# Mutating a minibinder against ribosomal protein uL22

The target is large ribosomal subunit protein uL22 from Rhodospirillum centenum.

Target sequence: MGKPAAERRLSENEAQAFARLIRSSPRKLNLVAQLIRGKAAGEALALLTFSKRRVAGEVKKVLQSAIANAENNHQLDVDRLYVSHATVGRALVMKRFHARARGRGARVEKWFSNLTVVVRERADEPVQEAAE

Starting binder sequence: QLDPENVDPYDMRLLARLALLGAREEEEEEEEEEGEEEFSDEEIDRVAARLRRSYIAFLRALAQQ

The predicted pose of the binder on its target:
């Protein structure tokens, strides 16, 4: 089994998840990525759940997968996870033509985007008590 | 971490932009124009203020369990 040349190097305290060909423009998807970037996993989930937008639901699925990977595959503490990276990539654009009521057509673009979410356990030492 | 009294206004502005953009989702017409779909700060702030109140209520409901 060949080893890829390494796309993105993950630390031992990181886990990631991908979604490809999400039916949303990169601009809209990136707004959601900005919203969750740097947030604790629980806070990010709350914001995404509150949004109720379809695109936020797509991001929530990816975030939940990254969290599950962190817990199940890397034995990380879910309560210490935060979103260290959330990146959006352009995947595909379908150009369509929509007829409009006034006999005038409009060009529309249907975007598909890729999303990568990385979660990381906080570097806050074993003092998990941290001052709470 | 989910503190209703510590809601980041920047997050509410991002949610407002999503709501404004999402309102056009069923039309499937994202103009390819680069000028794009800018919303005025006034419109964003108005929607953000409304969303902030709803989000605070949402967080408090979560905390009651």
């Amino acid at each position: 089994m060949g080893k890829p040349a390494a796309e993105r190097r993950l630390s031992e305290n990181e886990a990631q998840a991908f979604a490809r060909l999400i039916r949303s423009s990169p601009r809209k998807l990136n707004l959601v990525a900005q919203l969750i970037r740097g947030k604790a996993a629980g806070e990010a989930l709350a914001l995404l759940t509150f949004s109720k937008r379809r695109v936020a639901g797509e991001v929530k699925k990816v975030l939940q997968s990254a969290i599950a990977n962190a817990e199940n595959n890397h034995q990380l503490d879910v309560d210490r996870l935060y979103v260290s990276h959330a990146t959006v990539g352009r995947a595909l654009v379908m150009k369509r033509f929509h007829a409009r009521a006034r006999g005038r057509g409009a060009r529309v673009e249907k975007w598909f985007s890729n999303l990568t979410v990385v979660v990381r356990e906080r570097a806050d030492e074993p003092v998990q008590e941290a001052a709470e | 971490q989910l503190d209703p009294e510590n809601v980041d206004p920047y997050d509410m502005r991002l949610l407002a932009r999503l709501a404004l953009l999402g309102a056009r989702e069923e039309e499937e017409e994202e103009e390819e124009e680069e000028g794009e779909e800018e919303f005025s700060d006034e419109e964003i702030d108005r929607v953000a203020a409304r969303l902030r109140r709803s989000y605070i209520a949402f967080l408090r409901a979560l905390a009651q369990q």

All structures and changes in binding described here come from computation, not measurement.

1. Consider L2W, R17W and E37Y, which together are predicted to leave binding about where it is. Binder W2 keeps the leucine's contact with target E43 but loses A46. Binder W17 leans against target R27, Y37 makes a backbone hydrogen bond to that arginine, and the pose shifts. The aromatic residues seem to trade some contacts for others, so the starting sequence remains the working design.

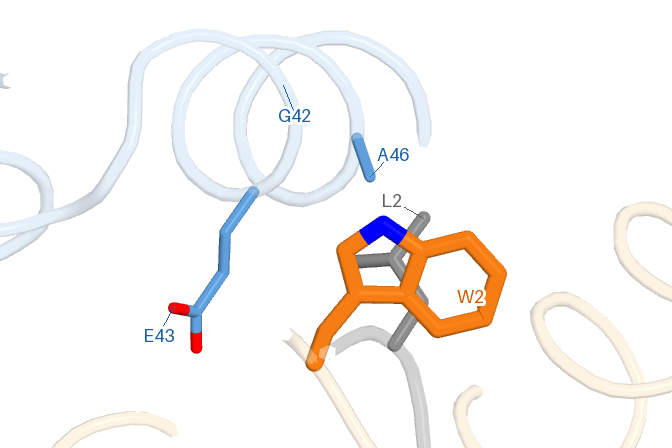
Binder L2W near target G42, E43 and A46, with the old side chain gray, the new one orange and target residues blue. The close-ups each come from a single predicted structure, whose polar contacts are dashed; the text follows the consensus of the predictions, so the two can differ.

2. Under E30R, E38Y and S54Y, the predicted affinity hardly moves. Binder loop residue 30 exchanges a hydrogen bond to target S25 for contacts with H98 and R100, although placing arginine beside arginine may offset any gain. Binder Y38 finds no lasting partner, and Y54 rests on target F50 as the serine does. None is kept.

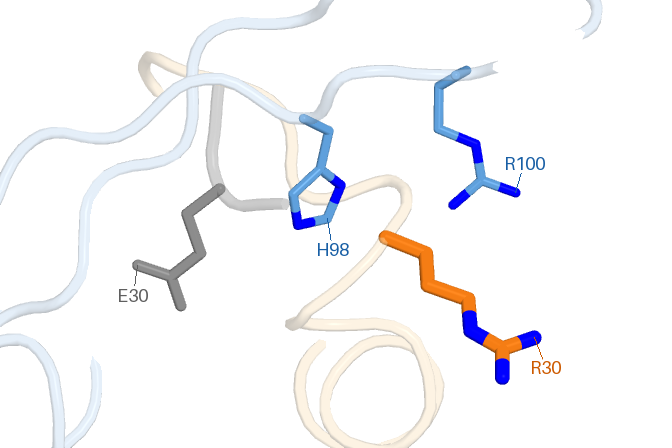
Binder E30R near target H98 and R100, with the old binder superimposed on the new pose.

3. For binding to the target, R17I, S54N and L59V are predicted to be harmful as a set. Binder residue 17 still grazes target L31, and residue 54 still meets target F50. The shorter V59, in the binder's second helix, loses a faint contact with target A46. These small differences do not explain the decline, and the mutations are dropped.

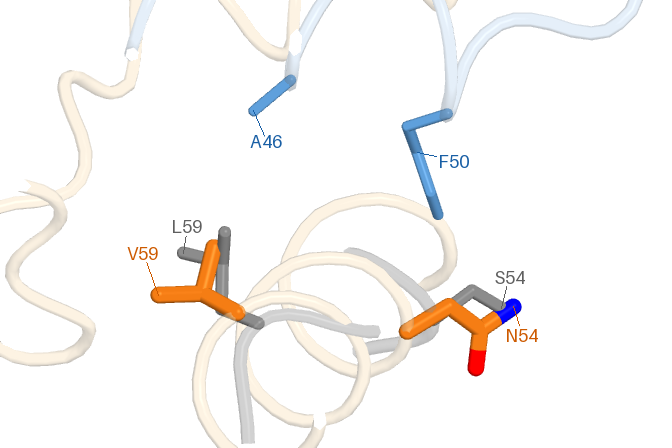
Binder S54N and L59V with target A46 and F50.

4. Introducing D11Y, A23E and E25D is expected to lower binding. In the binder's first helix, D11 forms a salt bridge with target K39; tyrosine lies against target L35 and K39 but has no charge to offer. Binder D25 switches its salt bridge from target R54 to K28, while E23 only brushes target R53. Losing the K39 pairing is a plausible cause, though this step does not isolate it. The working design stands.

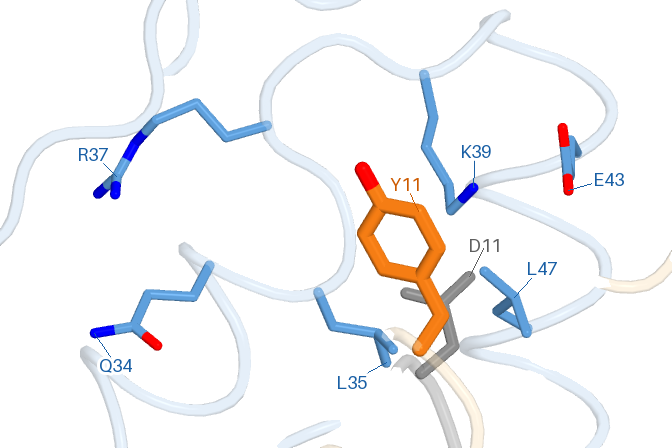
Binder D11Y among target residues including L35, K39 and E43.

5. With G22S and L51Y, computed binding comes out about equal to that of the working design. Binder S22 skims target K28 and R53. Binder Y51 stays on target F50 and adds a hydrogen bond to R53, something a leucine side chain cannot do. The pose shifts, the added bond brings no evident net benefit, and neither mutation is retained.

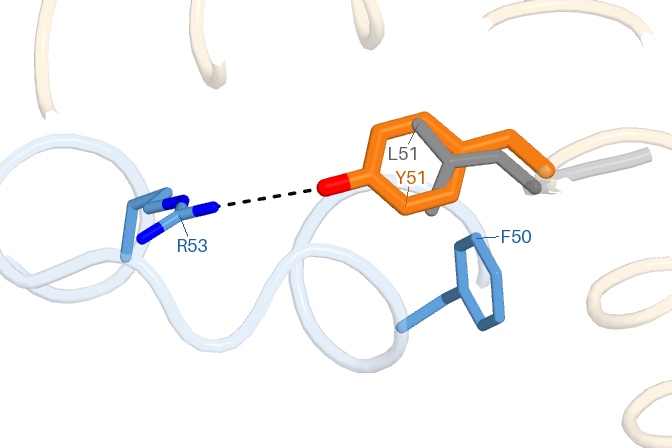
Binder L51Y beside target F50 and R53.

6. Consider E43M and R60E, which tend to leave modelled binding alone. Both sit in the binder's second helix, and neither position engages the target consistently before or after mutation. Some acidic binder residues elsewhere change partners, but a neutral result is reasonable for side chains outside the interface. Both mutations are set aside.

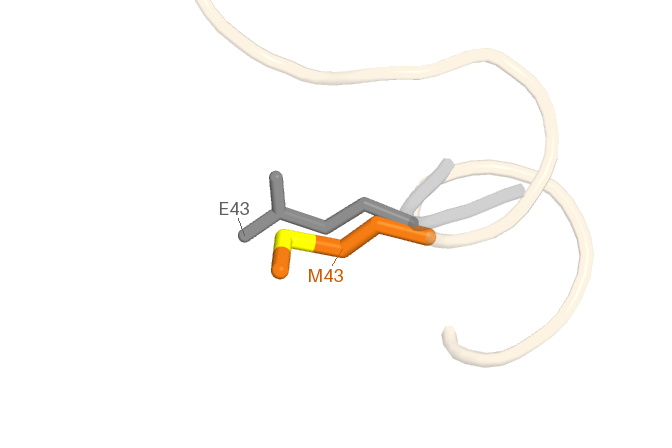
Binder E43M, with no target residue near enough to draw.

7. Under E37D, R50E and S54E, the computed affinity stays roughly level. Binder D37 forms a salt bridge with target R27, which the longer glutamate only grazes. Binder residue 50 remains off the interface, and E54 preserves the contact with target F50. A new salt bridge need not give a net gain, partly because both charges must give up interactions with water. The starting sequence continues.

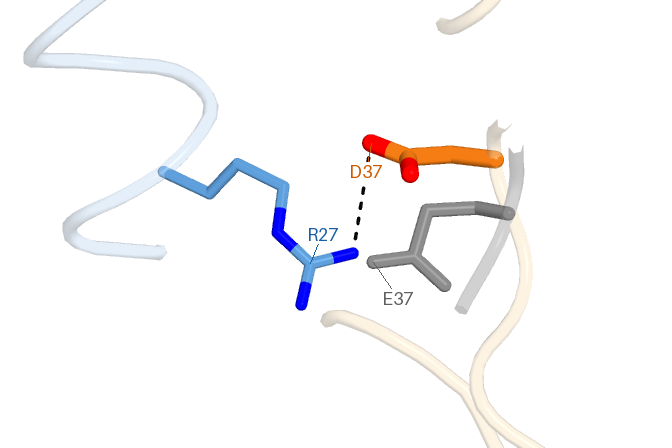
Binder E37D next to target R27.

8. For binding to the target, G22E, E37P and S54R are predicted to be slightly beneficial. Glycine at binder position 22 has no side chain, whereas glutamate reaches from the first helix to pair with target K28 and lie against R53. Binder P37 still only brushes target R27, and R54 keeps the contact with target F50. An acid beside basic residues is the likeliest explanation, although the mutations are not separated. All three enter the working design.

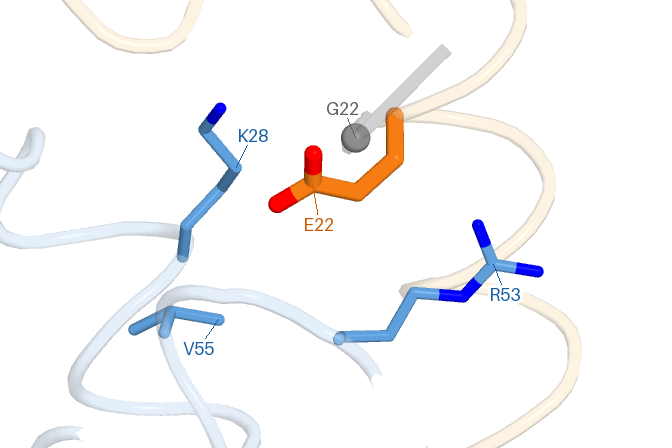
Binder G22E with target K28, R53 and V55.

9. Introducing Q1R and L2V is expected to lower binding slightly. Binder R1 gains a salt bridge with target E129, but V2 loses the leucine's contact with target A46. The pose shifts, and binder E22 no longer lies against target R53. The lost packing may outweigh a charge pair between chain ends, which are often mobile. Neither mutation goes forward.

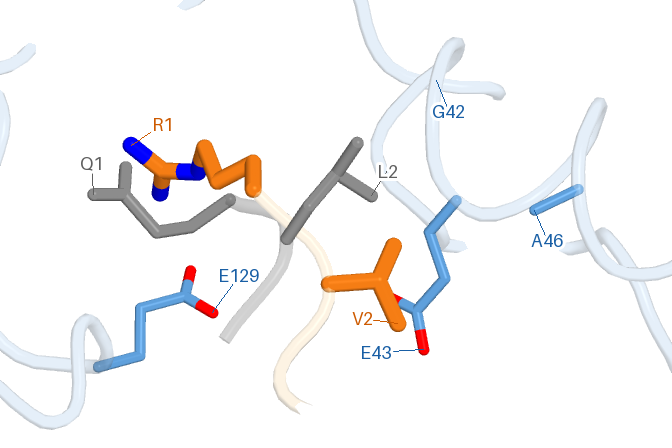
Binder Q1R and L2V with target G42, E43, A46 and E129.

10. With L18D and A19S, predicted binding comes out far weaker than for the working design. Binder L18 nestles against target K28, R53 and V55, where it can meet both the valine and the hydrocarbon stems of the basic side chains. Binder A19 only skims target R53. The mutant cannot be placed reliably on the target, so its contacts are unknown. Putting a short, charged aspartate into a packed site is the probable cause, though A19S may contribute. Both are discarded.

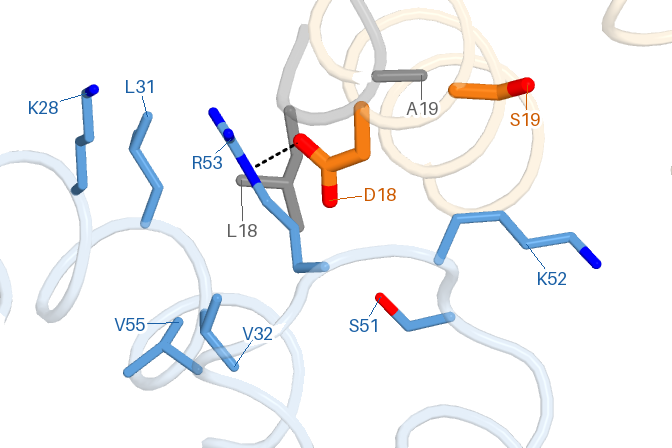
Binder L18D and A19S with target residues including K28, L31, V32, R53 and V55.

11. Consider L21I and E28L, which together are predicted to improve binding. Binder L21 contacts target K28, while isoleucine, branching closer to the backbone, meets both R27 and K28. Binder E25 also settles against target K28. Binder residue 28 loses a marginal contact with target R23 and gains none. A closer fit along the first helix may be responsible, but an indirect effect of E28L is possible. Both join the working design.

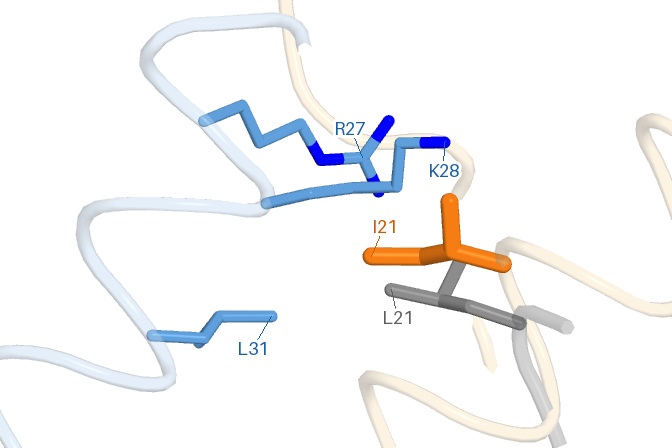
Binder L21I beside target R27, K28 and L31.

12. Under A23E and I56A, the modelled affinity is essentially unchanged. Binder E23 gains a salt bridge with target R53 just as its neighbor E22 loses one, and binder I21 slips off target R27. Binder position 56 has no lasting target contact in either form. The arginine appears simply to change partners, and the mutations are not adopted.

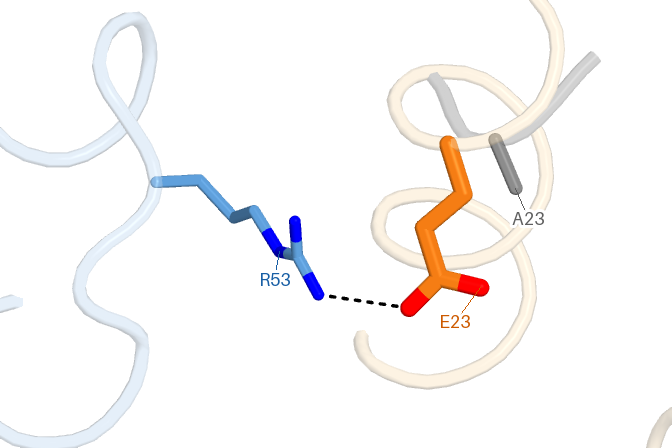
Binder A23E near target R53.

13. For binding to the target, I21L and E22G are predicted to be harmful. Both restore starting residues. Binder L21 only brushes target R27 and L31 instead of resting on R27 and K28, and G22 loses the glutamate's packing and salt bridge with target R53. This supports the value of binder I21 and E22 as a pair in this sequence, and the working design keeps them.

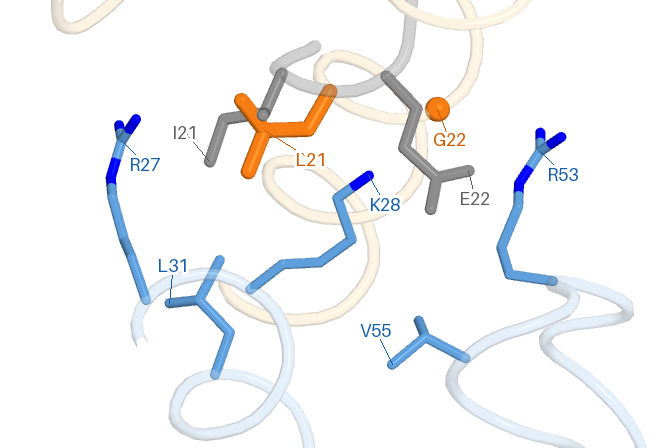
Binder I21L and E22G with target R27, K28, L31, R53 and V55.

14. Introducing L14Q and E31W is expected to weaken binding. Binder L14 lies against target Q34 and L35, whereas glutamine offers only a hydrogen bond to Q34. Binder W31 trades a salt bridge with target R23 for contact with H98, R100 and V108. Binder I21 and E25 also lose their packing. Loosening the first helix may cost more than the tryptophan supplies, but either mutation could be responsible. Both are dropped.

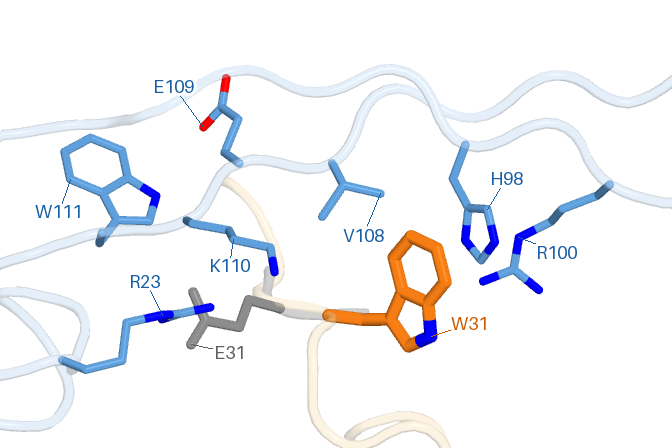
Binder E31W among target residues including R23, H98, R100 and V108.

15. With E30V, E33L and D41E, predicted binding comes out stronger than for the working design. Binder L33 makes a backbone hydrogen bond to target R27, and neighboring E32 gains a hydrogen bond to target S25 and packing against W111. Binder V30 and E41 have no stable target partners. Thinning out the loop's crowded negative charges may let it settle differently, since the new hydrophobic side chains show no packing on the target. All three are carried forward.

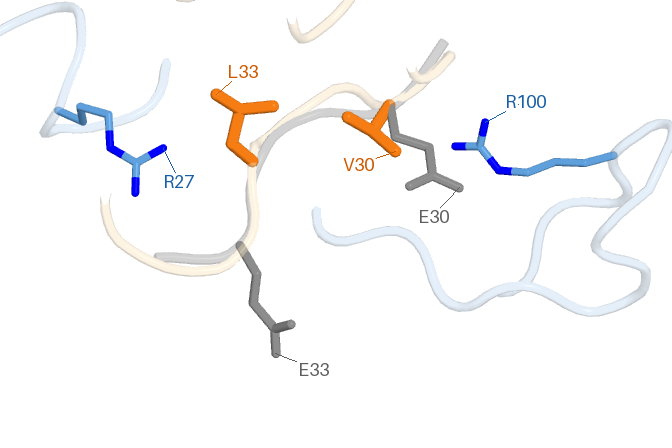
Binder E33L and E30V with target R27 and R100, the old binder overlaid on the new pose.

16. Consider I21L, E22G and R54E, which together tend to leave computed binding alone. Binder L21 makes only glancing contacts, G22 loses the salt bridges to target K28 and R53, and E54 stays on target F50. Binder L18 moves from target K28, R53 and V55 to V32. The same reversions are unfavorable in step 13, so the revised binder or R54E may compensate; the contacts do not settle which. The working design is unchanged.

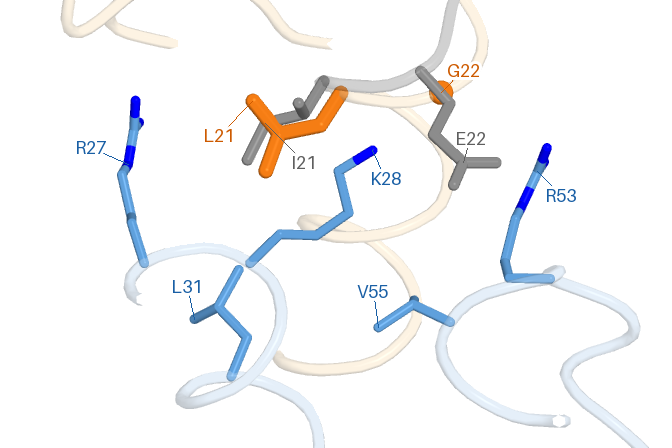
Binder E22G and I21L near target R27, K28, L31, R53 and V55.

17. Under E22D, E29G and R54E, the predicted affinity holds about steady. Though shorter, binder D22 preserves the salt bridges with target K28 and R53, suggesting that either acid can serve here. Binder G29 loses a backbone hydrogen bond to target R100, and E54 again lies against target F50. With no clear gain, the set is left behind.

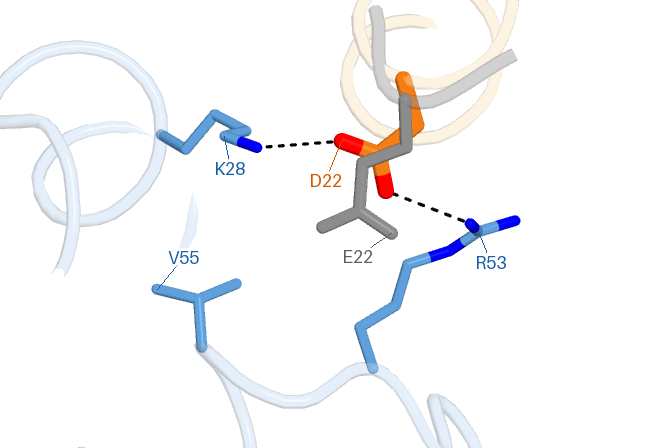
Binder E22D with target K28, R53 and V55.

18. For binding to the target, Y10R and A19E are predicted to be inconsequential. Binder R10 loses the tyrosine's light touch on target Q34, while E19 gains packing and a salt bridge with target R53. Meanwhile, binder E32 loses its polar bonds to target S25 and R27. Gains and losses may cancel, and neither mutation is kept.

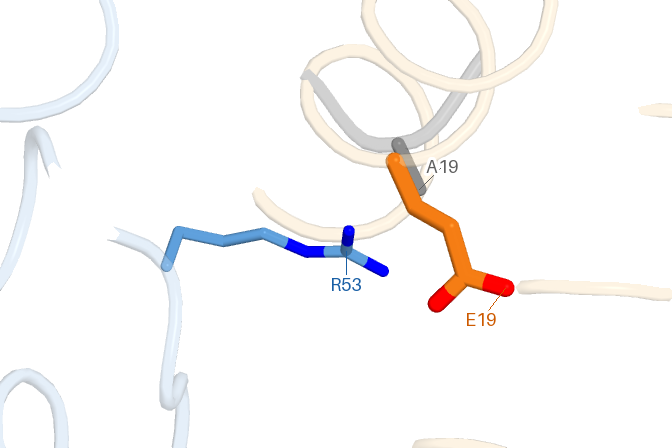
Binder A19E beside target R53.

19. Introducing A19E and E42A is expected to leave binding intact. Binder E19 again pairs with target R53, while binder position 42 stays clear of the interface. Binder E22 and E25 lose packing on target K28. As in steps 12 and 18, another acid for target R53 seems to add little when binder E22 is already present. The working design stays as it is.

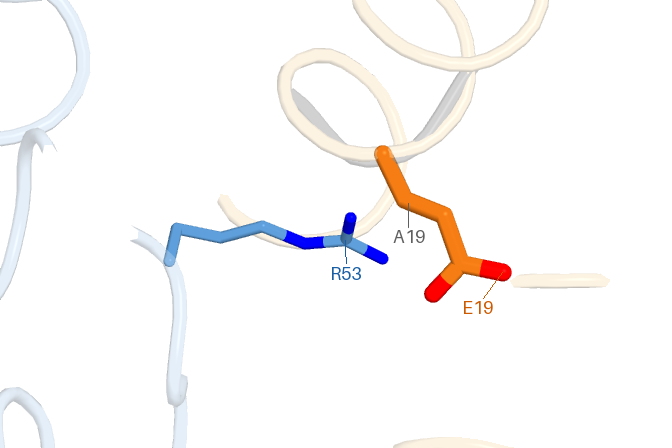
Binder A19E shown with target R53.

The best design is the one from step 15, which carries L21I, G22E, E28L, E30V, E33L, E37P, D41E and S54R. Its predicted binding is far better than that of the start, and its interface is modelled with confidence.

Final binder sequence: QLDPENVDPYDMRLLARLALIEAREEELEVEELEGEPEFSEEEIDRVAARLRRRYIAFLRALAQQ

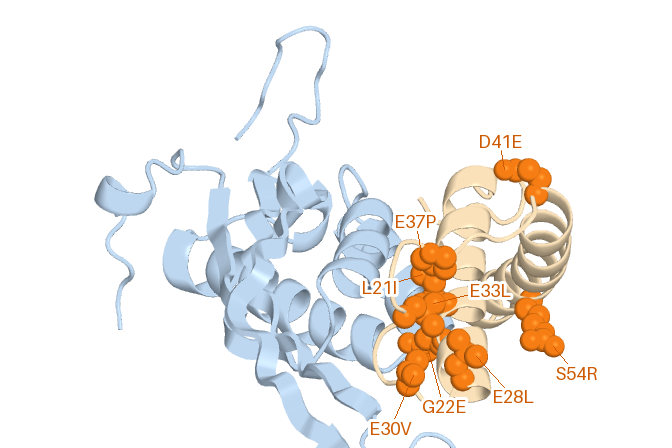
The whole final complex, with the target pale blue, the binder pale orange and side chains that differ from the start as orange spheres.

The predictions favor a binder with hydrophobic packing bordered by acids. On the first helix, binder L14 and L15 cover target L35, L18 fits against target K28, R53 and V55, and I21 meets target R27 and K28. On the second, binder L51, Y55 and F58 gather around target F50, although the last two are never varied. Binder position 54 keeps its contact with F50 through many kinds of side chain.

Acids suit binder position 11, facing target K39, and positions 22 and 25, facing the basic patch at target K28 and R53. The favored binder loop is less acidic than at the start, yet retains E31 and E32 for target R23, K110 and R27, along with backbone hydrogen bonds to R27. Because every step combines mutations, these individual roles remain inferences.

Above all, the predictions argue against making the binder polar around L18. They also caution against replacing binder L14 with a polar residue or removing the charge at D11, and they show no clear reward for extra aromatic bulk or for more acids around target R53.